# Minibinder variants against a Bacillota peptidoglycan-binding domain-containing protein

The target is a peptidoglycan-binding domain-containing protein from Bacillota, possibly a single domain of it.

Target sequence: MADQLVLRAQQYLNSMYGTHGAWVDLEENGLTGTVMIEGLVRAFQIQNNVPNVTGYLGPYTIQVMKNLPKISKMDPEDEPDPNVCLIQCALFCKGYNAGGVTGICYTTGENAVKEMQEDANIGVTGVIDWKVWAGLFSMYWFKLVSGGNTTMQTIQR

Starting binder sequence: MKNFKKAKKIEEEAEKDIDGAFADLIKGGKTPEEAYKELLEEGEILRAGAKGKASQDYKDFLDNEKVYAEEKLKEAIENQ

In silico complex, binder last:
């Protein structure tokens, strides 16, 4: 079933990253399949200067996520952050309402992150850290064994 | 033809991913043995998560990472 928030994410990603040589256009169909998640990973890799833009979530991309500054609740007047845009897109793909693709993680975004953290059985902080990145950008829920509760694999769909 | 090229590309991408992550861990103060062990441990989590509905190309990428990192760990242990 097509999802309007996922469609918005696909449109944003194609628009923002469509001129990059490694980008592969997403079908704008509102569906969160394997191609959509690989697209999200590719967008992260482009945005954060991962040298090998593959669309595959591997240990190097995880290390880049670990090295990013944590993102706490922003102020409404802060400068939009492209990484927050990616988090918002990924939240839509996992069924959380981040409010929009604004680049500002404010009250709605913080609450969506907390809901994701609760579902993933990790610390419920509302703070975007590497576990939030890895969990949202996984094909299925990422199993987190260090520093938090084990994240269960979702039922295979 | 194209299948051979794709398989080779995936292998090269996996090796580059491991090499890049390894270099970063060394810069962060890990020994080579510690670094490859950490990469294999993280890789197992990713492989477990990919057993379900993931593309075959991604599964192949992760499998190639395992083989490559195991080879590098053995070399690191032997060179200590």
């Amino acid at each position: 079933m097509a999802d309007q928030l996922v469609l918005r994410a696909q449109q944003y990603l194609n628009s923002m990253y469509g001129t990059h040589g490694a980008w592969v256009d997403l079908e704008e169909n509102g569906l969160t399949g394997t191609v959509m998640i690989e697209g999200l990973v590719r967008a992260f890799q482009i945005q954060n200067n991962v040298p090998n833009v593959t669309g595959y979530l591997g240990p190097y991309t995880i290390q880049v996520m670990k090295n990013l500054p944590k993102i706490s609740k922003m102020d409404p007047e802060d400068e939009p952050d492209p990484n927050v845009c990616l988090i918002q897109c990924a939240l839509f793909c996992k069924g959380y309402n981040a409010g929009g693709v604004t680049g500002i993680c404010y009250t709605t975004g913080e609450n969506a992150v907390k809901e994701m953290q609760e579902d993933a059985n990790i610390g419920v902080t509302g703070v975007i850290d590497w576990k939030v990145w890895a969990g949202l950008f996984s094909m299925y829920w990422f199993k987190l064994v260090s520093g938090g509760n084990t994240t269960m694999q979702t039922i295979q769909r | 033809m194209k299948n051979f090229k794709k398989a080779k590309k995936i292998e090269e991408e996996a090796e580059k991913d491991i090499d890049g992550a390894f270099a970063d861990l060394i810069k962060g103060g890990k020994t080579p043995e510690e670094a490859y062990k950490e990469l294999l441990e993280e890789g197992e989590i990713l492989r477990a998560g990919a057993k379900g509905k993931a593309s075959q190309d991604y599964k192949d990428f992760l499998d190639n990472e395992k083989v490559y990192a195991e080879e590098k760990l053995k070399e690191a242990i032997e060179n200590q």

Every structure and binding effect described here is a computer prediction, and none has been measured.

## The binder's loop and helix faces

The first mutant is S55Q, at a binder loop serine that hydrogen bonds to target Glu38. It is predicted to bind far worse than the starting design, which remains the incumbent, or best design so far. No reliable bound arrangement emerges. Glutamine can also donate a hydrogen bond, but may be too long for this spot.

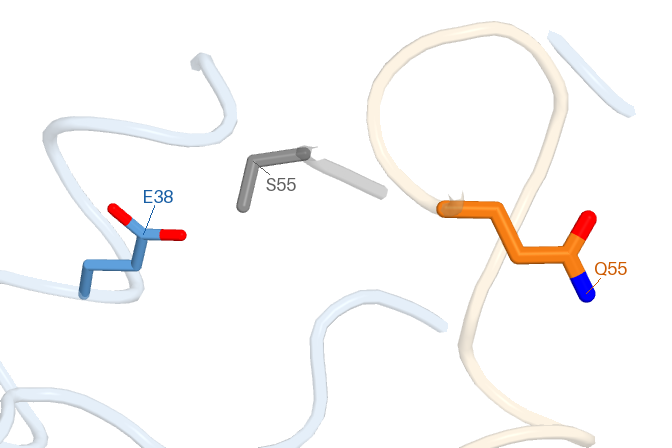
S55Q overlaid on the earlier pose near target Glu38, with the old side chain gray, the new one orange and target residues blue. The close-ups each come from a single predicted structure, whose polar contacts are dashed; the text counts only contacts that most of the models share.

A21E+D24F alters helix 1. Binder Ala21 rests against target Pro59 and Tyr60 and bonds through its backbone to Gln63, while binder Asp24 only grazes Tyr60 and Gln63. Predicted binding is far worse, and the binder cannot be placed with confidence. A charged glutamate may not fit the alanine's snug site, though the two changes cannot be separated.

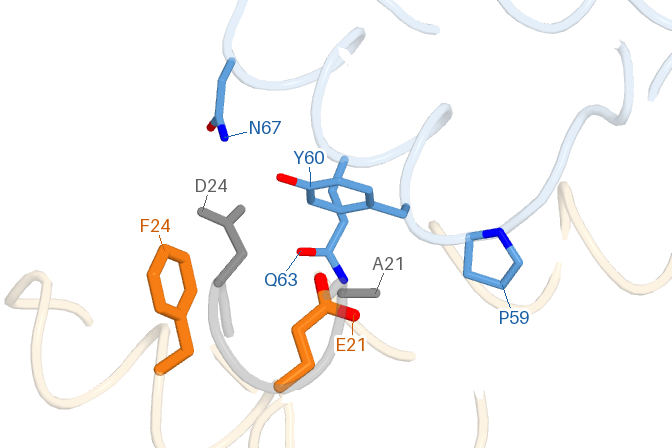
A21E+D24F overlaid on the earlier pose, with target Pro59, Tyr60, Gln63 and Asn67.

I18D+I45D replaces isoleucines in binder helices 1 and 2, neither in steady contact with the target. This mutant is predicted to bind far worse and has no dependable pose. Direct contacts do not explain the result; swapping hydrophobic residues for aspartates may destabilize the binder's helices.

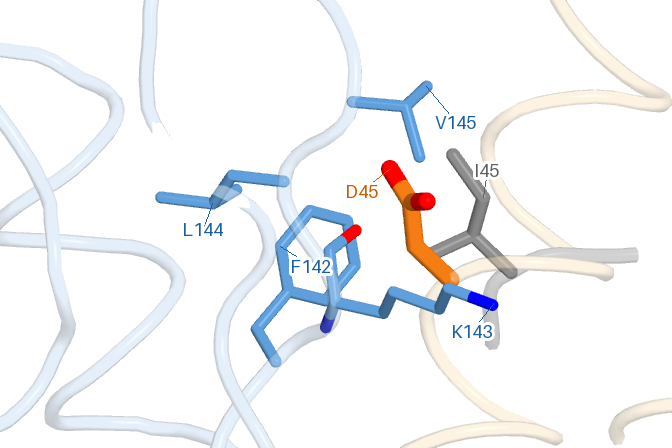
I45D overlaid on the earlier pose, with target Phe142, Lys143, Leu144 and Val145.

S55H puts a ring in place of the binder serine that bonds to target Glu38. The prediction is far worse binding, with the binder's position unresolved. Since histidine and glutamine are both polar and both larger than serine, the site probably needs a small hydrogen-bond donor.

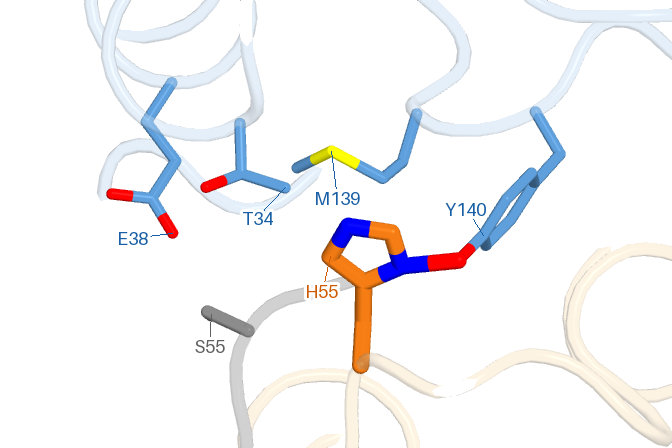
S55H with target Thr34, Glu38, Met139 and Tyr140.

D24S+Y58L changes the binder's peripheral Asp24 together with Tyr58 in helix 3, which lies against target Tyr56, Leu57 and Met139 and hydrogen bonds to the Leu57 backbone. The pair is predicted to bind far worse, and no trustworthy complex forms. Losing the tyrosine's ring and hydroxyl is a plausible cause, but this mutant does not isolate it.

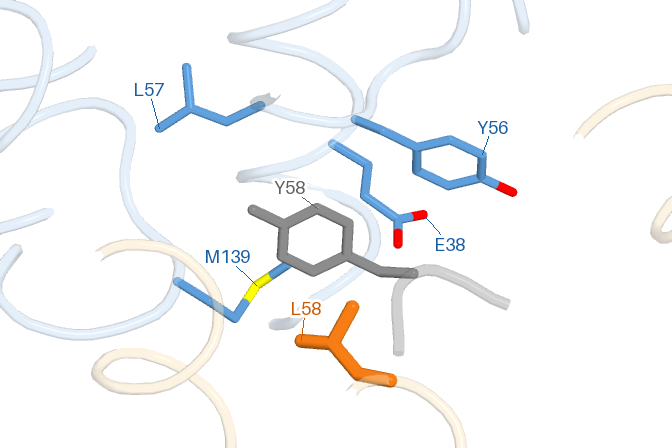
Y58L overlaid on the earlier pose, with target Glu38, Tyr56, Leu57 and Met139.

One turn along helix 3, F61I replaces the binder phenylalanine that leans on target Tyr56. Binding is predicted to be far worse, with no clear placement on the target. A shorter, branched side chain probably cannot reproduce the contact between two aromatic rings.

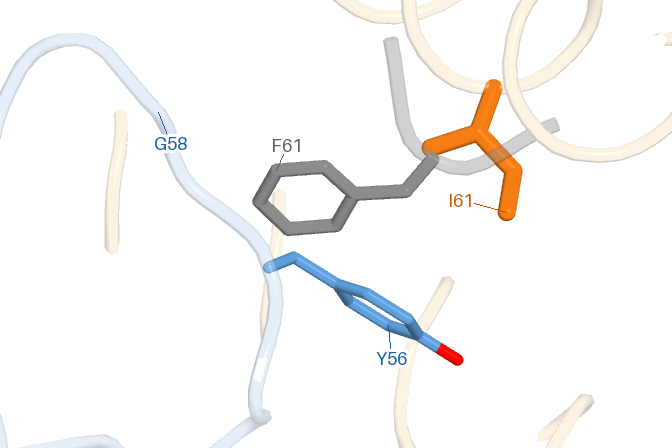
F61I overlaid on the earlier pose, with target Tyr56 and Gly58.

## Along the target helix from Pro59 to Asn67

E42T changes a glutamate in binder helix 2 that forms a salt bridge with target Lys66. The mutant is predicted to bind far better and becomes the incumbent. Binder Thr42 gives up the salt bridge and sits against target Pro59. A compact side chain with a methyl group may suit the nonpolar proline ring, while an exposed salt bridge often contributes little because water competes for both charges.

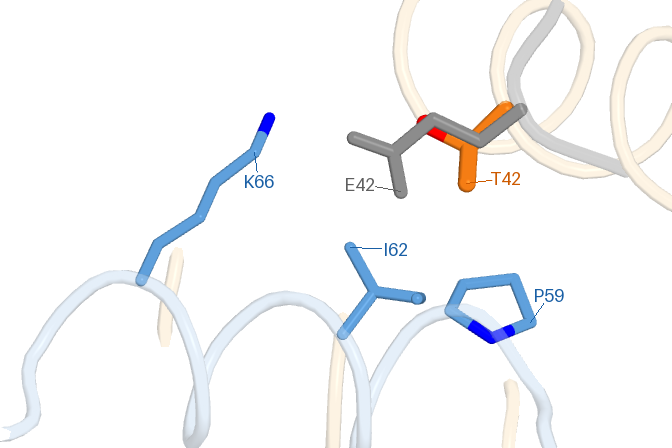
E42T with target Pro59, Ile62 and Lys66.

E13Y+D24I acts on helix 1, where the incumbent's Glu13 touches target Thr54, and its Asp24 now meets target Tyr60 and hydrogen bonds to Gln63. This mutant is predicted to bind better, so both changes are carried forward with E42T. Binder Tyr13 covers target Asn52 and Thr54, and binder Ile24 lies against target Tyr60 and Gln63. Nearby, binder Asp17 gains contact with target Gly58 and Tyr60, and binder Ala21 with target Pro59. Closer packing along the helix is the likely benefit, though neither change can be credited alone.

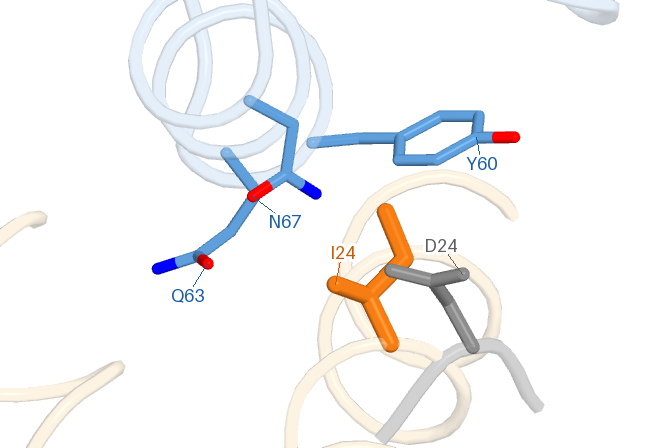
D24I with target Tyr60, Gln63 and Asn67.

## The aromatic residues of helix 3

F61L sets leucine where the binder's phenylalanine meets target Tyr56. Compared with the incumbent, it is predicted to bind far worse. Leu61 makes no lasting target contact and the binder shifts: its Tyr13 moves from target Asn52 to Tyr56, its Ala21 leaves target Tyr60, and its Asp17 and Ile18 meet target Pro59 as its Thr42 lets go. Taken with F61I, this suggests that the position needs the reach or flat face of a ring as well as hydrophobicity.

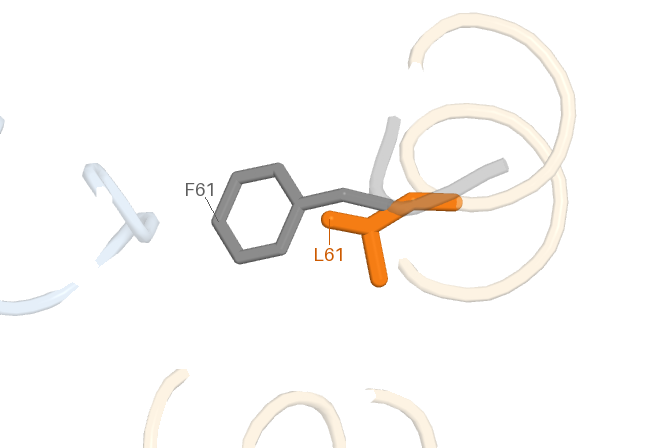
F61L with the old binder overlaid on the new pose and no target residue near enough to draw.

Y58F removes only the hydroxyl from binder Tyr58, which contacts target Tyr56 and Leu57 and bonds to the Leu57 backbone. Predicted binding is far worse. The binder adopts a different pose, with its Phe58 against target Tyr140, its Ile45 against target Trp130 and Lys131, and its Thr42 bonded to target Lys66. Because the ring is preserved, the hydroxyl's hydrogen bond appears to help hold the binder in register.

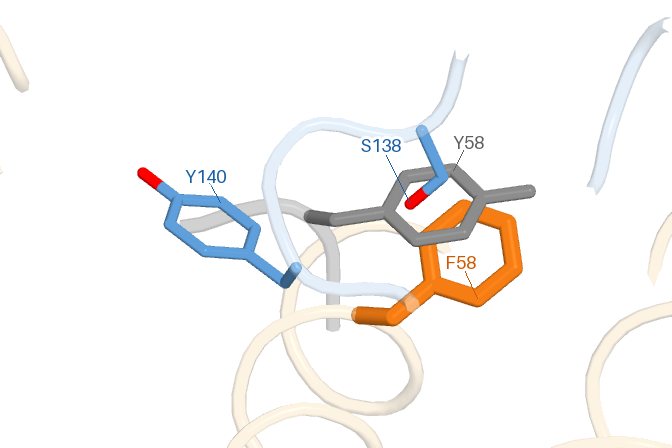
Y58F with the old binder overlaid on the new pose, beside target Ser138 and Tyr140.

## Around target Pro59, Tyr60 and Gln63

G43V adds a side chain in binder helix 2, at a glycine with no consistent target contact. It is predicted to bind better and joins the earlier three changes in the incumbent. Binder Val43 reaches target Pro59, while binder Leu46 loses touch with that proline and the binder's own Glu38 loses a hydrogen bond to target Gln63. Valine probably fills space beside the proline ring, and replacing a flexible glycine may also steady the helix.

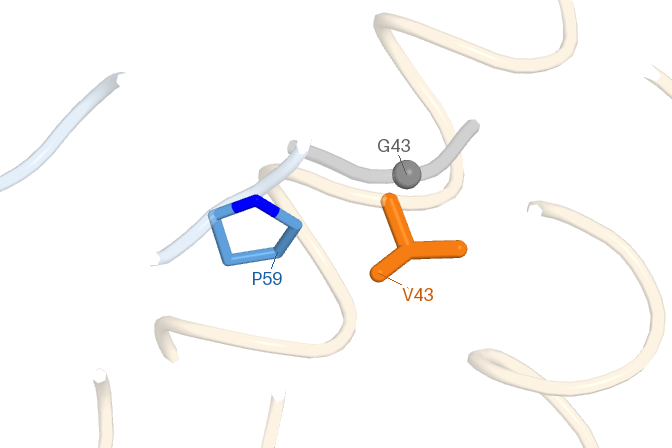
G43V with target Pro59.

D17T replaces a binder aspartate that nestles against target Gly58 and Tyr60 and hydrogen bonds to the Tyr60 backbone. The mutant is predicted to bind far worse. Thr17 touches target Gly58, Pro59 and Tyr60 without making that bond, and binder Asp57 loses contact with target Tyr56. Target Tyr60 lies in the first turn of a helix, where free backbone NH groups favor a negative partner, so aspartate may act as a cap.

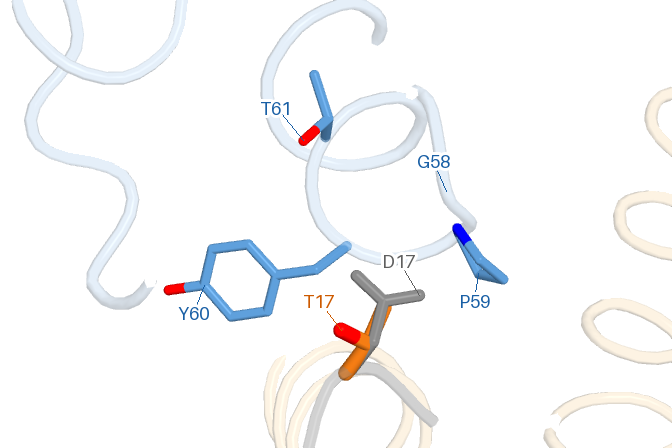
D17T with target Gly58, Pro59, Tyr60 and Thr61.

I24L moves the branch point of the binder side chain lying against target Tyr60 and Gln63. Predicted binding is about the same, and the incumbent keeps isoleucine. Leu24 retains both contacts, which suggests that exact shape matters little here. Binder Asp17 loses its bond to the target Tyr60 backbone at no evident cost, so that bond alone is unlikely to explain the aspartate's value.

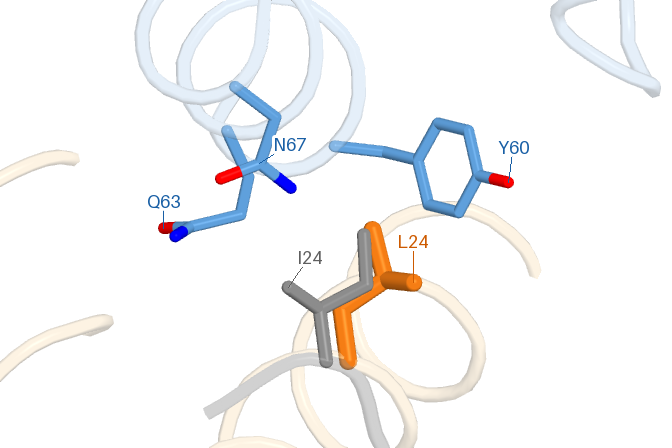
I24L with target Tyr60, Gln63 and Asn67.

With I24N, a polar amide replaces the same isoleucine beside target Tyr60 and Gln63. The mutant is predicted to bind about as well as the incumbent and is not carried forward. Binder Asn24 and the backbone of binder Ala21 both hydrogen bond to target Gln63, while binder Tyr13, Asp17 and Leu25 lose their packing against target Asn52, Tyr60 and Gln63, respectively. The new polar bonds may offset the lost packing.

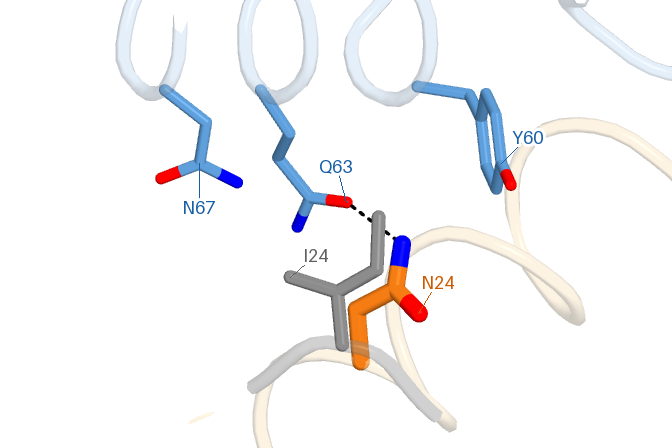
I24N with target Tyr60, Gln63 and Asn67.

D17V puts a nonpolar residue where the binder's aspartate contacts target Gly58 and Tyr60 and bonds to the latter's backbone. The prediction is far worse binding. Val17 touches target Pro59 and Tyr60, binder Glu38 regains its bond to target Gln63, and binder Lys53 meets target Tyr140. Like threonine, valine is neutral and branched near the backbone, so the missing charge or the altered shape could account for both results.

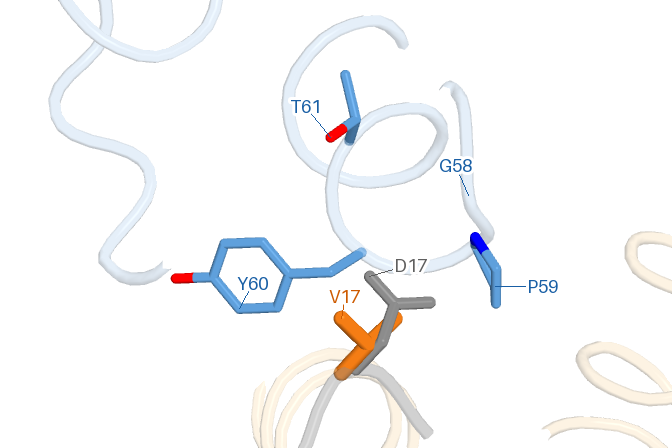
D17V with target Gly58, Pro59, Tyr60 and Thr61.

D17F+I24W brings two aromatic rings into helix 1, replacing the aspartate at target Gly58 and Tyr60 and the isoleucine at target Tyr60 and Gln63. This combination is predicted to bind far worse and yields no convincing pose. Crowding around target Tyr60, loss of the aspartate or both may be responsible.

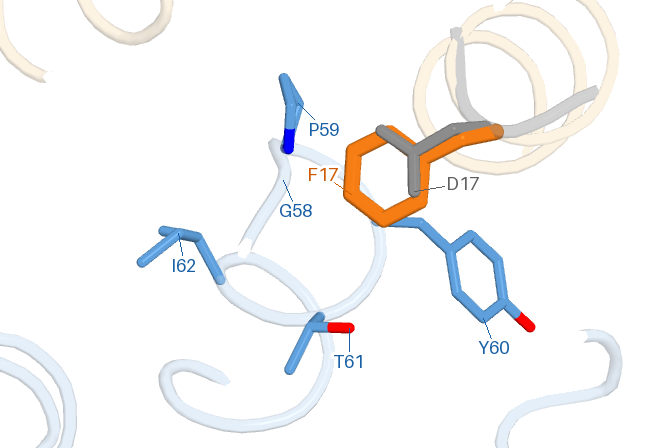
D17F overlaid on the earlier pose, with target Gly58, Pro59, Tyr60, Thr61 and Ile62.

## Across the target segment from Tyr56 to Gln63

L25Q+Y58D changes binder Leu25, which touches target Gln63, and binder Tyr58, which contacts target Tyr56, Leu57 and Met139 and bonds to the Leu57 backbone. The mutant is predicted to bind worse. Binder Gln25 keeps the Gln63 contact and adds a hydrogen bond. Binder Asp58 still touches Tyr56 and Met139, but loses Leu57 and brings its negative charge close to target Glu38.

Among other adjustments, binder Leu46 and Ala50 engage target Tyr140, and binder Glu38 loses a salt bridge to target Lys66. Charge repulsion and the missing tyrosine bond plausibly outweigh the gains. The drop is smaller than with Y58F, but the second change and the different incumbent prevent a direct comparison.

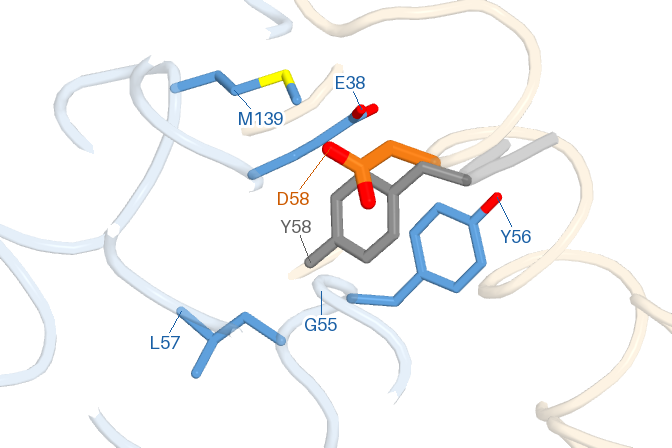
Y58D with target Glu38, Gly55, Tyr56, Leu57 and Met139.

D17L+L25H replaces the binder aspartate beside target Gly58 and Tyr60 and the binder leucine on target Gln63. Binding is predicted to be far worse. The pose moves, leaving binder Leu17 against target Tyr60 alone and binder His25 just brushing target Gln63. The result fits the other replacements of Asp17, although the histidine may contribute.

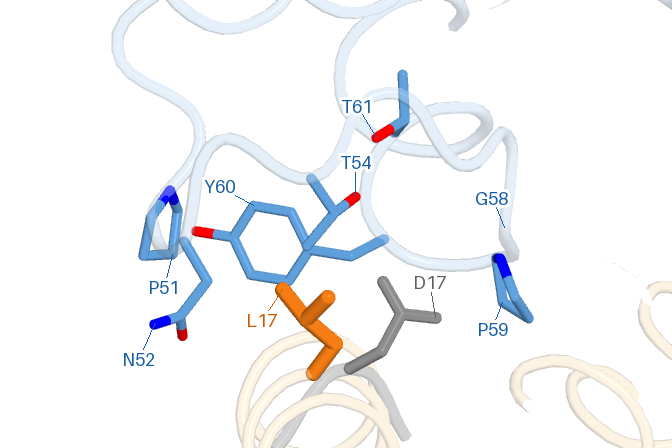
D17L with target Pro51, Asn52, Thr54 and Gly58 through Thr61.

## The whole interface

The best design of the series is E13Y+D24I+E42T+G43V. It is predicted to bind far better than the starting design, and its interface is modelled with confidence.

Final binder sequence: MKNFKKAKKIEEYAEKDIDGAFAILIKGGKTPEEAYKELLETVEILRAGAKGKASQDYKDFLDNEKVYAEEKLKEAIENQ

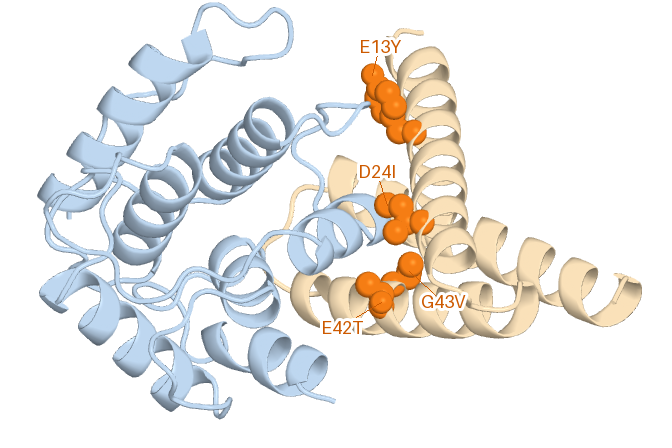
The final complex, with the target pale blue, the binder pale orange and side chains that differ from the start as orange spheres.

The predictions favor a binder that fits closely around target Tyr56 through Gln63. In binder helix 3, they favor tyrosine at 58, with its hydroxyl bonded to the target Leu57 backbone, and phenylalanine at 61 against target Tyr56. Two short polar binder residues also outperform every replacement tried: Ser55, bonded to target Glu38, and Asp17, at the start of the target helix bearing Tyr60.

Around target Pro59, the predictions favor compact, uncharged side chains, with threonine at binder position 42 and valine at 43 each helping as a single change. Binder Ala21 touches the same proline, and binder Tyr13 and Leu25 extend the interface to target Asn52 and Gln63, though these three positions are only ever changed alongside another. Binder position 24 is tolerant, accepting isoleucine, leucine or asparagine about equally.

The predictions disfavor larger residues at binder position 55, aliphatic replacements at 61, loss of the hydroxyl at 58 and the neutral replacements tried at 17. Less directly, paired changes argue against aspartates at binder positions 18 and 45, glutamate at 21, and a negative charge beside target Glu38.